The starting design is a nanobody set against a regulator protein from Actinomycetes, or possibly one domain of it. Residues are numbered sequentially along each chain, with no antibody scheme.

Target: MSELEALKRVDALLDNVLPPPRVRAQLRLAAGLTQKDVADAVGVQRLAVVRWELGQSHPRRPHREVYAHLLQRLAERFPHAAEPRKRSADTGSDEGVG

Starting nanobody: QVQLVESGGGLVQAGGSLTLSCVASGRRSSDLIMGWFRQAPGKEREFVAAIIWEIGHTNYADSVKGRFTISRDDAKNTVYLQMNSLKPEETAVYYCAARDFPLITRRPEDYDYWGQGTQVTVSS

All three binding loops touch the target. In CDR1, Asp31 forms salt bridges with the target's Arg73 and Arg77. In CDR2, Glu54 and Ile55 rest against target His69, while His57 and Asn59 hydrogen-bond to the backbone of target Ala41 and Asp40. In CDR3, Asp100, Phe101 and Pro102 gather around target Arg77, and Leu103 lies against target Leu33, Ala41 and Leu70.

Nothing here is measured in a lab: every structure and outcome is a computed prediction. Each mutant is built on the running best and compared with it.

## Mutant 1: positions 32 and 102

With tyrosine in place of Leu32 and phenylalanine in place of Pro102, the predicted verdict is strongly detrimental. The nanobody's Leu32 has no steady target contact, whereas Pro102 nestles against Leu70, Arg73 and Arg77 on a target helix. The mutant cannot be placed with confidence, and this pair alone cannot tell us which change is responsible.

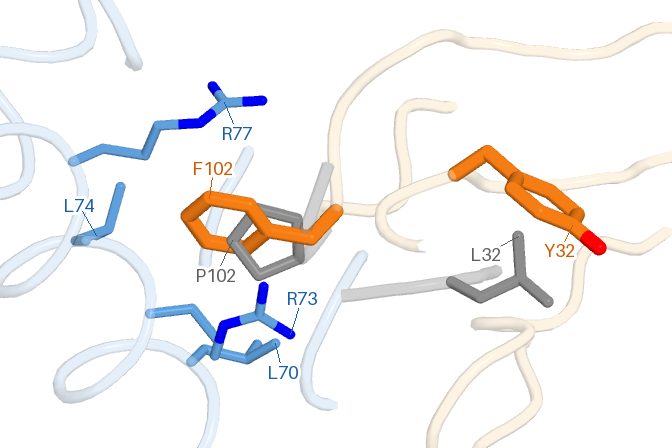
Tyrosine in place of Leu32 and phenylalanine in place of Pro102, with target Leu70, Arg73, Leu74 and Arg77; old side chains are gray, new ones orange and target residues blue. Only one of the repeated predictions is pictured each time, with dashes for its possible hydrogen bonds; some don't hold up in repeat predictions, and the text doesn't count them.

## Mutant 2: position 102

With only phenylalanine in place of Pro102, the nanobody is expected to fall far short of the running best. This change suffices to leave its placement uncertain. Proline is compact and restricts the backbone, so a large aromatic group may crowd the helix, loosen CDR3, or both.

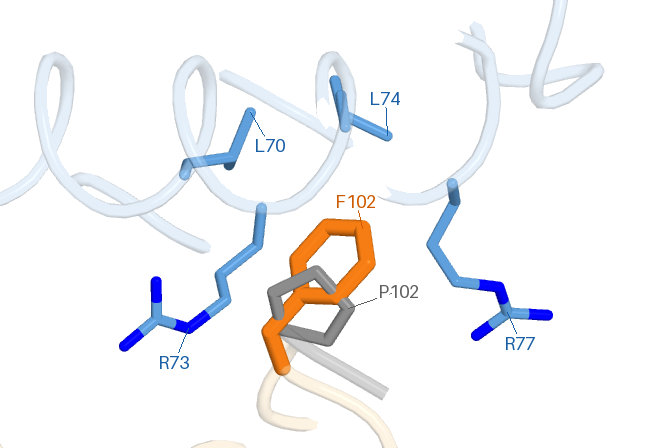
Phenylalanine in place of Pro102, with target Leu70, Arg73, Leu74 and Arg77.

## Mutant 3: position 101

Isoleucine in place of Phe101 brings a large loss in predicted affinity. The original ring lies against target Arg77, and no reliable pose emerges without it. Isoleucine is also hydrophobic, but its branched shape probably cannot replace a flat face against arginine.

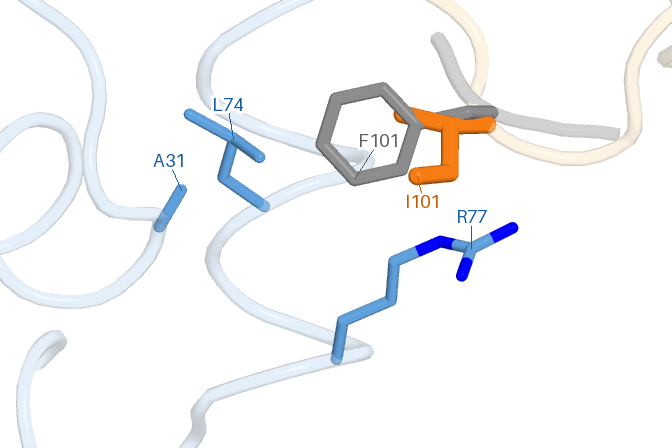
Isoleucine in place of Phe101, overlaid on the earlier pose, with target Ala31, Leu74 and Arg77.

## Mutant 4: position 31

Threonine in place of Asp31 seems to hurt predicted binding. The aspartate pairs with target Arg73 and Arg77, and neutral threonine cannot form those salt bridges. That may explain why the mutant's position is unresolved.

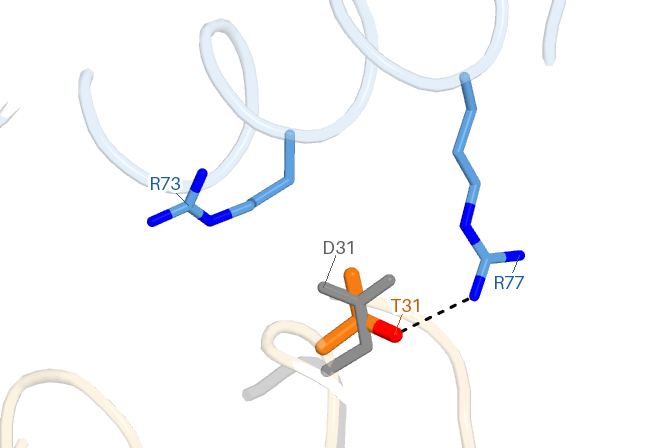
Threonine in place of Asp31, with target Arg73 and Arg77.

## Mutant 5: positions 54 and 102

Serine in place of Glu54, together with phenylalanine in place of Pro102, is computed to be very detrimental. The original residues touch target His69 and the Leu70 region respectively, and the mutant has no dependable pose. Since Phe102 does this alone, we learn little about serine.

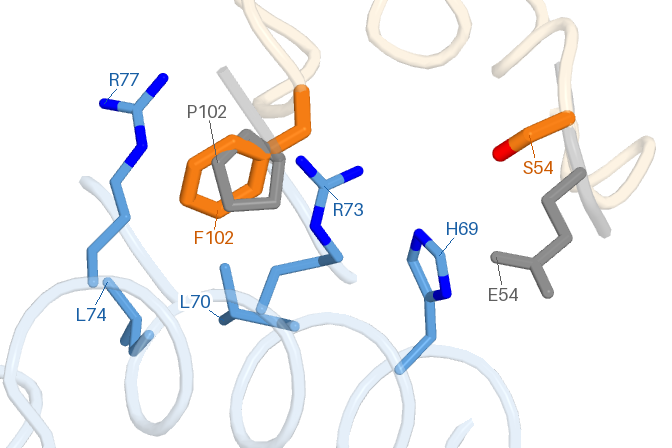
Serine in place of Glu54 and phenylalanine in place of Pro102, with target His69, Leu70, Arg73 and Arg77.

## Mutant 6: position 102

As long as it carries glutamine in place of Pro102, the nanobody is predicted to trail the running best badly. Proline's fit against the target helix again gives way to an uncertain placement. A flexible polar residue fares poorly just as an aromatic one does, suggesting that proline's own size and rigidity matter.

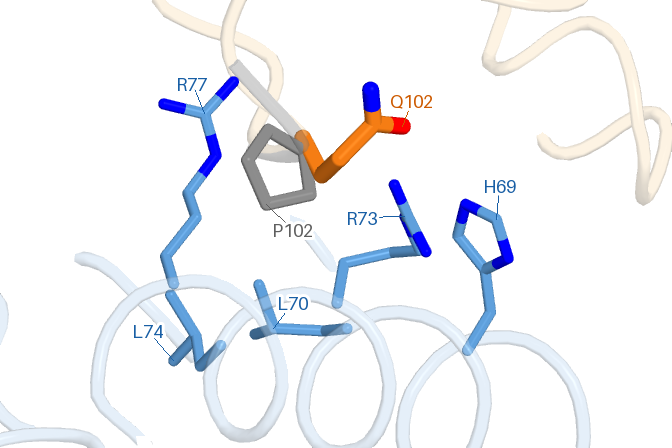
Glutamine in place of Pro102, overlaid on the earlier pose, with target Leu70, Arg73 and Arg77.

## Mutant 7: positions 102 and 111

Combining phenylalanine in place of Pro102 with alanine in place of Tyr111 gives a steep drop in modelled affinity. Tyr111, in CDR3, has no lasting target contact. No trustworthy pose appears, and losing the proline could account for that by itself.

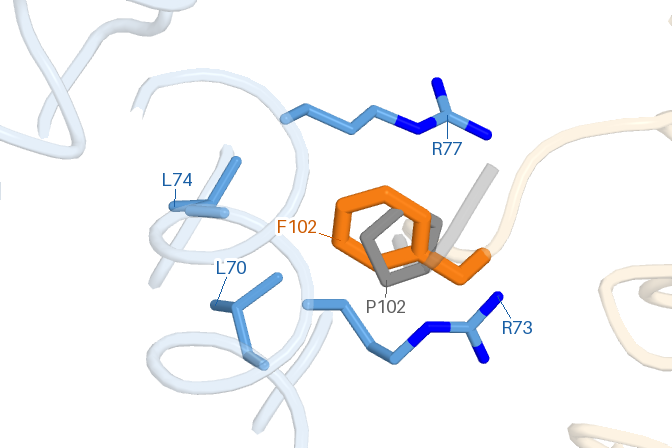
Phenylalanine in place of Pro102, with target Leu70, Arg73, Leu74 and Arg77.

## Mutant 8: positions 31 and 104

Threonine in place of Asp31, plus leucine in place of Ile104, appears to weaken predicted binding. The nanobody's Ile104 only grazes target Ala41. As with Thr31 alone, the charge facing the arginines is gone and the placement is uncertain; leucine offers no evident rescue.

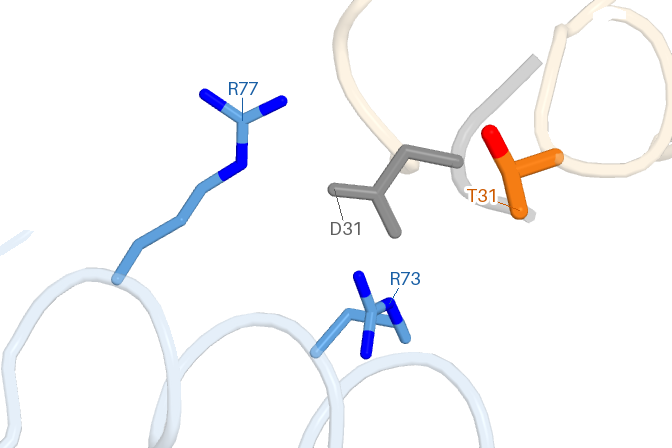
Threonine in place of Asp31, overlaid on the earlier pose, with target Arg73 and Arg77.

## Mutant 9: positions 54 and 101

For aspartate in place of Glu54 and tyrosine in place of Phe101, the computed verdict is sharply detrimental. One change shortens the acid beside target His69, and the other adds a hydroxyl to the ring on target Arg77. Both look conservative, yet no convincing pose results, and the contacts do not say why.

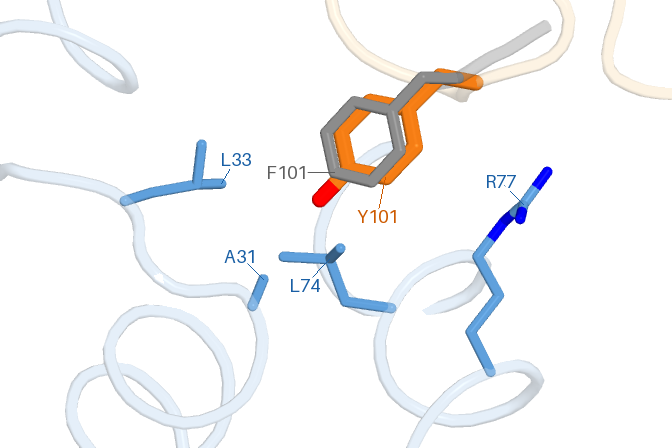
Tyrosine in place of Phe101, with target Ala31, Leu33, Leu74 and Arg77.

## Mutant 10: positions 54 and 111

With serine in place of Glu54 and alanine in place of Tyr111, the nanobody is expected to outbind the running best by a wide margin. Ser54 hydrogen-bonds to target His69, where glutamate only rested against it. Ala111, like the tyrosine, makes no steady contact.

The pose also shifts. The nanobody's Phe101 leaves target Arg77 for His69, Leu70 and Arg73, while Arg77 loses its salt bridge to Asp31 and its hydrogen bond to the backbone of Asp100. Smaller side chains may allow this reseating, but neither change is tested alone. Both carry forward in the new running best.

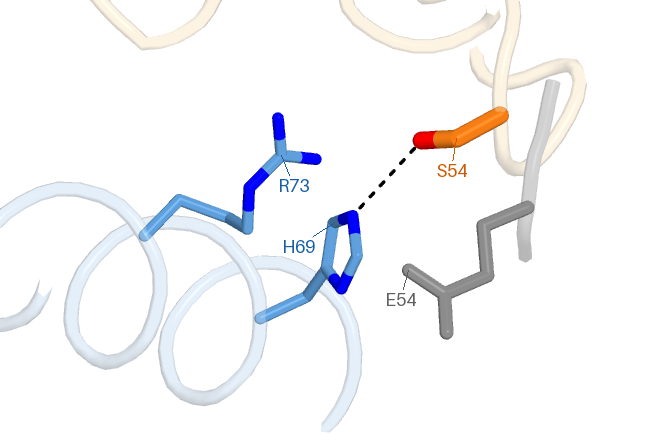
Serine in place of Glu54, with target His69 and Arg73.

## Mutant 11: positions 55 and 106

Histidine in place of Ile55, with tyrosine in place of Arg106, causes a large loss in predicted affinity. In the running best, Ile55 leans on target His69 and Arg106 forms a salt bridge with target Asp40. The mutant gives up both a nonpolar side chain and a charge, and either could explain its uncertain placement.

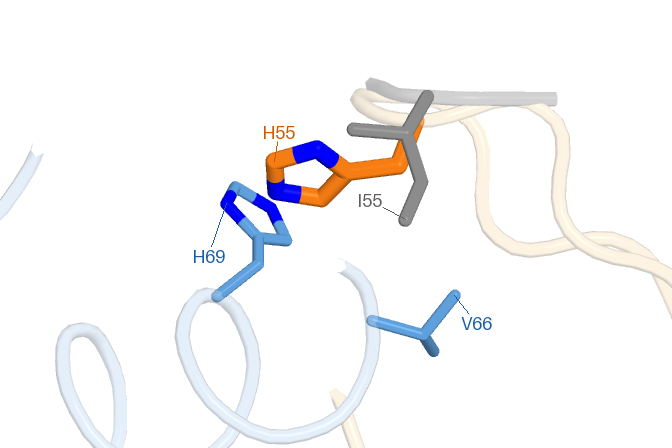
Histidine in place of Ile55, overlaid on the earlier pose, with target Val66 and His69.

## Mutant 12: position 101

Tyrosine in place of Phe101 seems to help predicted binding. The ring keeps its contacts with target His69, Leu70 and Arg73, and the residue adds hydrogen bonds to His69 and the backbone of Leu70, although Ser54 loses its own bond to His69.

Mutant 9 has this same tyrosine, but alongside Asp54 and Tyr111, and built on a design whose ring faces Arg77. The shifted pose plausibly gives the hydroxyl its partners. Tyr101 joins Ser54 and Ala111 in the running best.

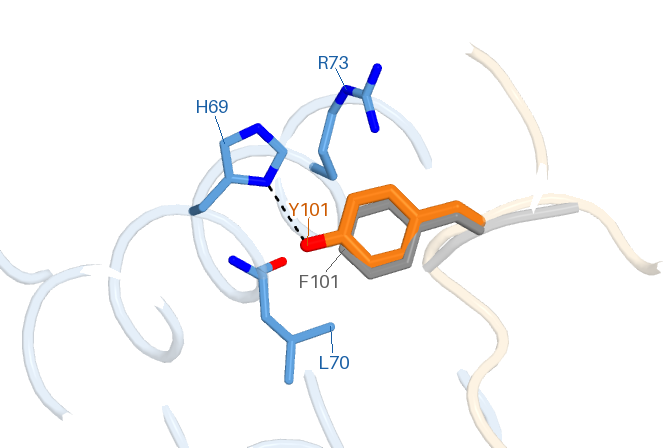
Tyrosine in place of Phe101, with target His69, Leu70 and Arg73.

## Mutant 13: position 106

Taken alone, tyrosine in place of Arg106 is predicted to be highly detrimental. Tyrosine cannot reproduce the salt bridge with target Asp40, and no firm pose is found. This change could explain mutant 11 by itself, leaving the effect of His55 unknown.

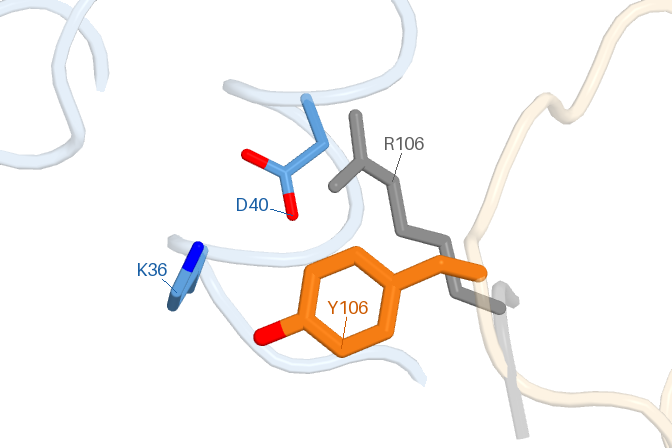
Tyrosine in place of Arg106, with target Lys36 and Asp40.

## Mutant 14: positions 101 and 107

Given arginine in place of Tyr101 and lysine in place of Arg107, the nanobody is expected to greatly underperform the running best. Its placement becomes unclear. Arg101 removes the ring and may put positive charge near target Arg73, while lysine may imperfectly copy Arg107's salt bridge to target Asp37. The two effects cannot be separated.

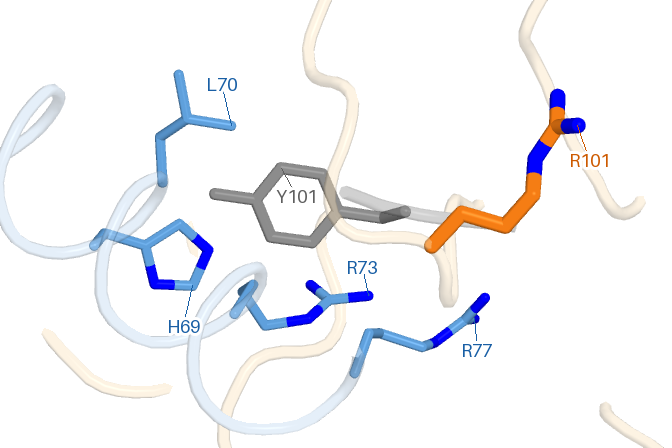
Arginine in place of Tyr101, with target His69, Leu70, Arg73 and Arg77.

## Mutant 15: position 101

Glutamine in place of Tyr101 produces a severe loss in computed affinity, with no settled pose. Glutamine can hydrogen-bond but lacks the broad ring that covers target His69, Leu70 and Arg73. Together with the isoleucine and arginine mutants, this points to a need for an aromatic residue.

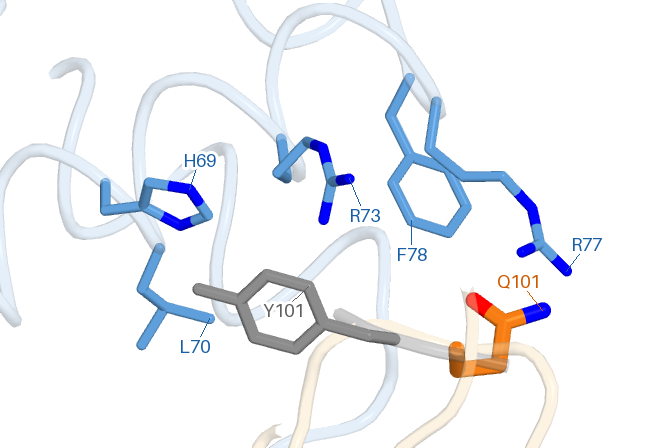
Glutamine in place of Tyr101, overlaid on the earlier pose, with target His69, Leu70 and Arg73.

## Mutant 16: position 107

Leucine in place of Arg107 seems to hurt predicted binding greatly. The arginine pairs with target Asp37, and the mutant cannot be reliably positioned. A nonpolar side chain probably leaves that acid without a partner.

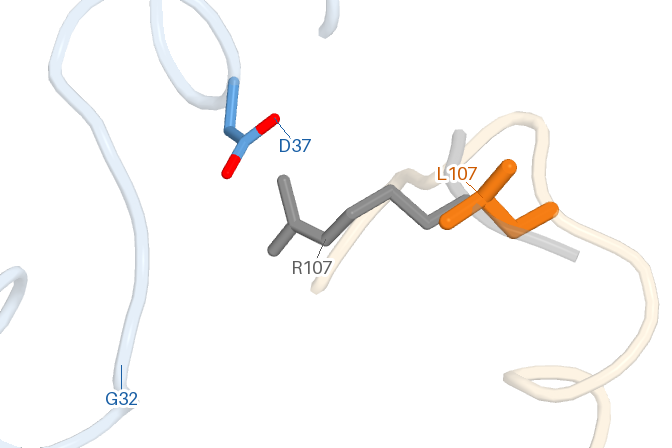
Leucine in place of Arg107, with target Gly32 and Asp37.

## What this target wants

The overall best is mutant 12, carrying Ser54, Tyr101 and Ala111. Its modelled interface is confident, and it is predicted to bind far better than the starting design.

Its sequence: QVQLVESGGGLVQAGGSLTLSCVASGRRSSDLIMGWFRQAPGKEREFVAAIIWSIGHTNYADSVKGRFTISRDDAKNTVYLQMNSLKPEETAVYYCAARDYPLITRRPEDADYWGQGTQVTVSS

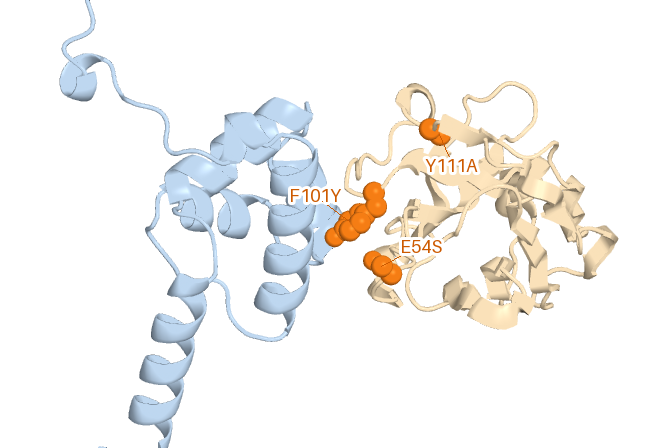
The whole final complex, with the target pale blue, the nanobody pale orange and side chains that differ from the start as orange spheres.

The predictions favor an interface carried mainly by CDR3. Position 101 wants an aromatic ring, preferably tyrosine in the shifted pose, against target His69, Leu70 and Arg73. Position 102 suits proline, now against target Arg73 and Leu74. Beside them, Leu103 meets target Arg77 and Phe78, and Ile104 covers the nonpolar patch of target Leu33, Val38, Ala41 and Leu70. Arginines at 106 and 107 answer the target's acidic Asp40 and Asp37.

CDR2 adds support, with Ile55 on target His69 and His57 bonding to the backbone of target Ala41 and Val42, though neither is tested alone. Small residues at 54 and 111 are favored as a pair.

The predictions argue against replacing Pro102, removing the ring at 101, or putting uncharged residues at 106 or 107. They also disfavor threonine at 31, although that is tested only before the pose shifts.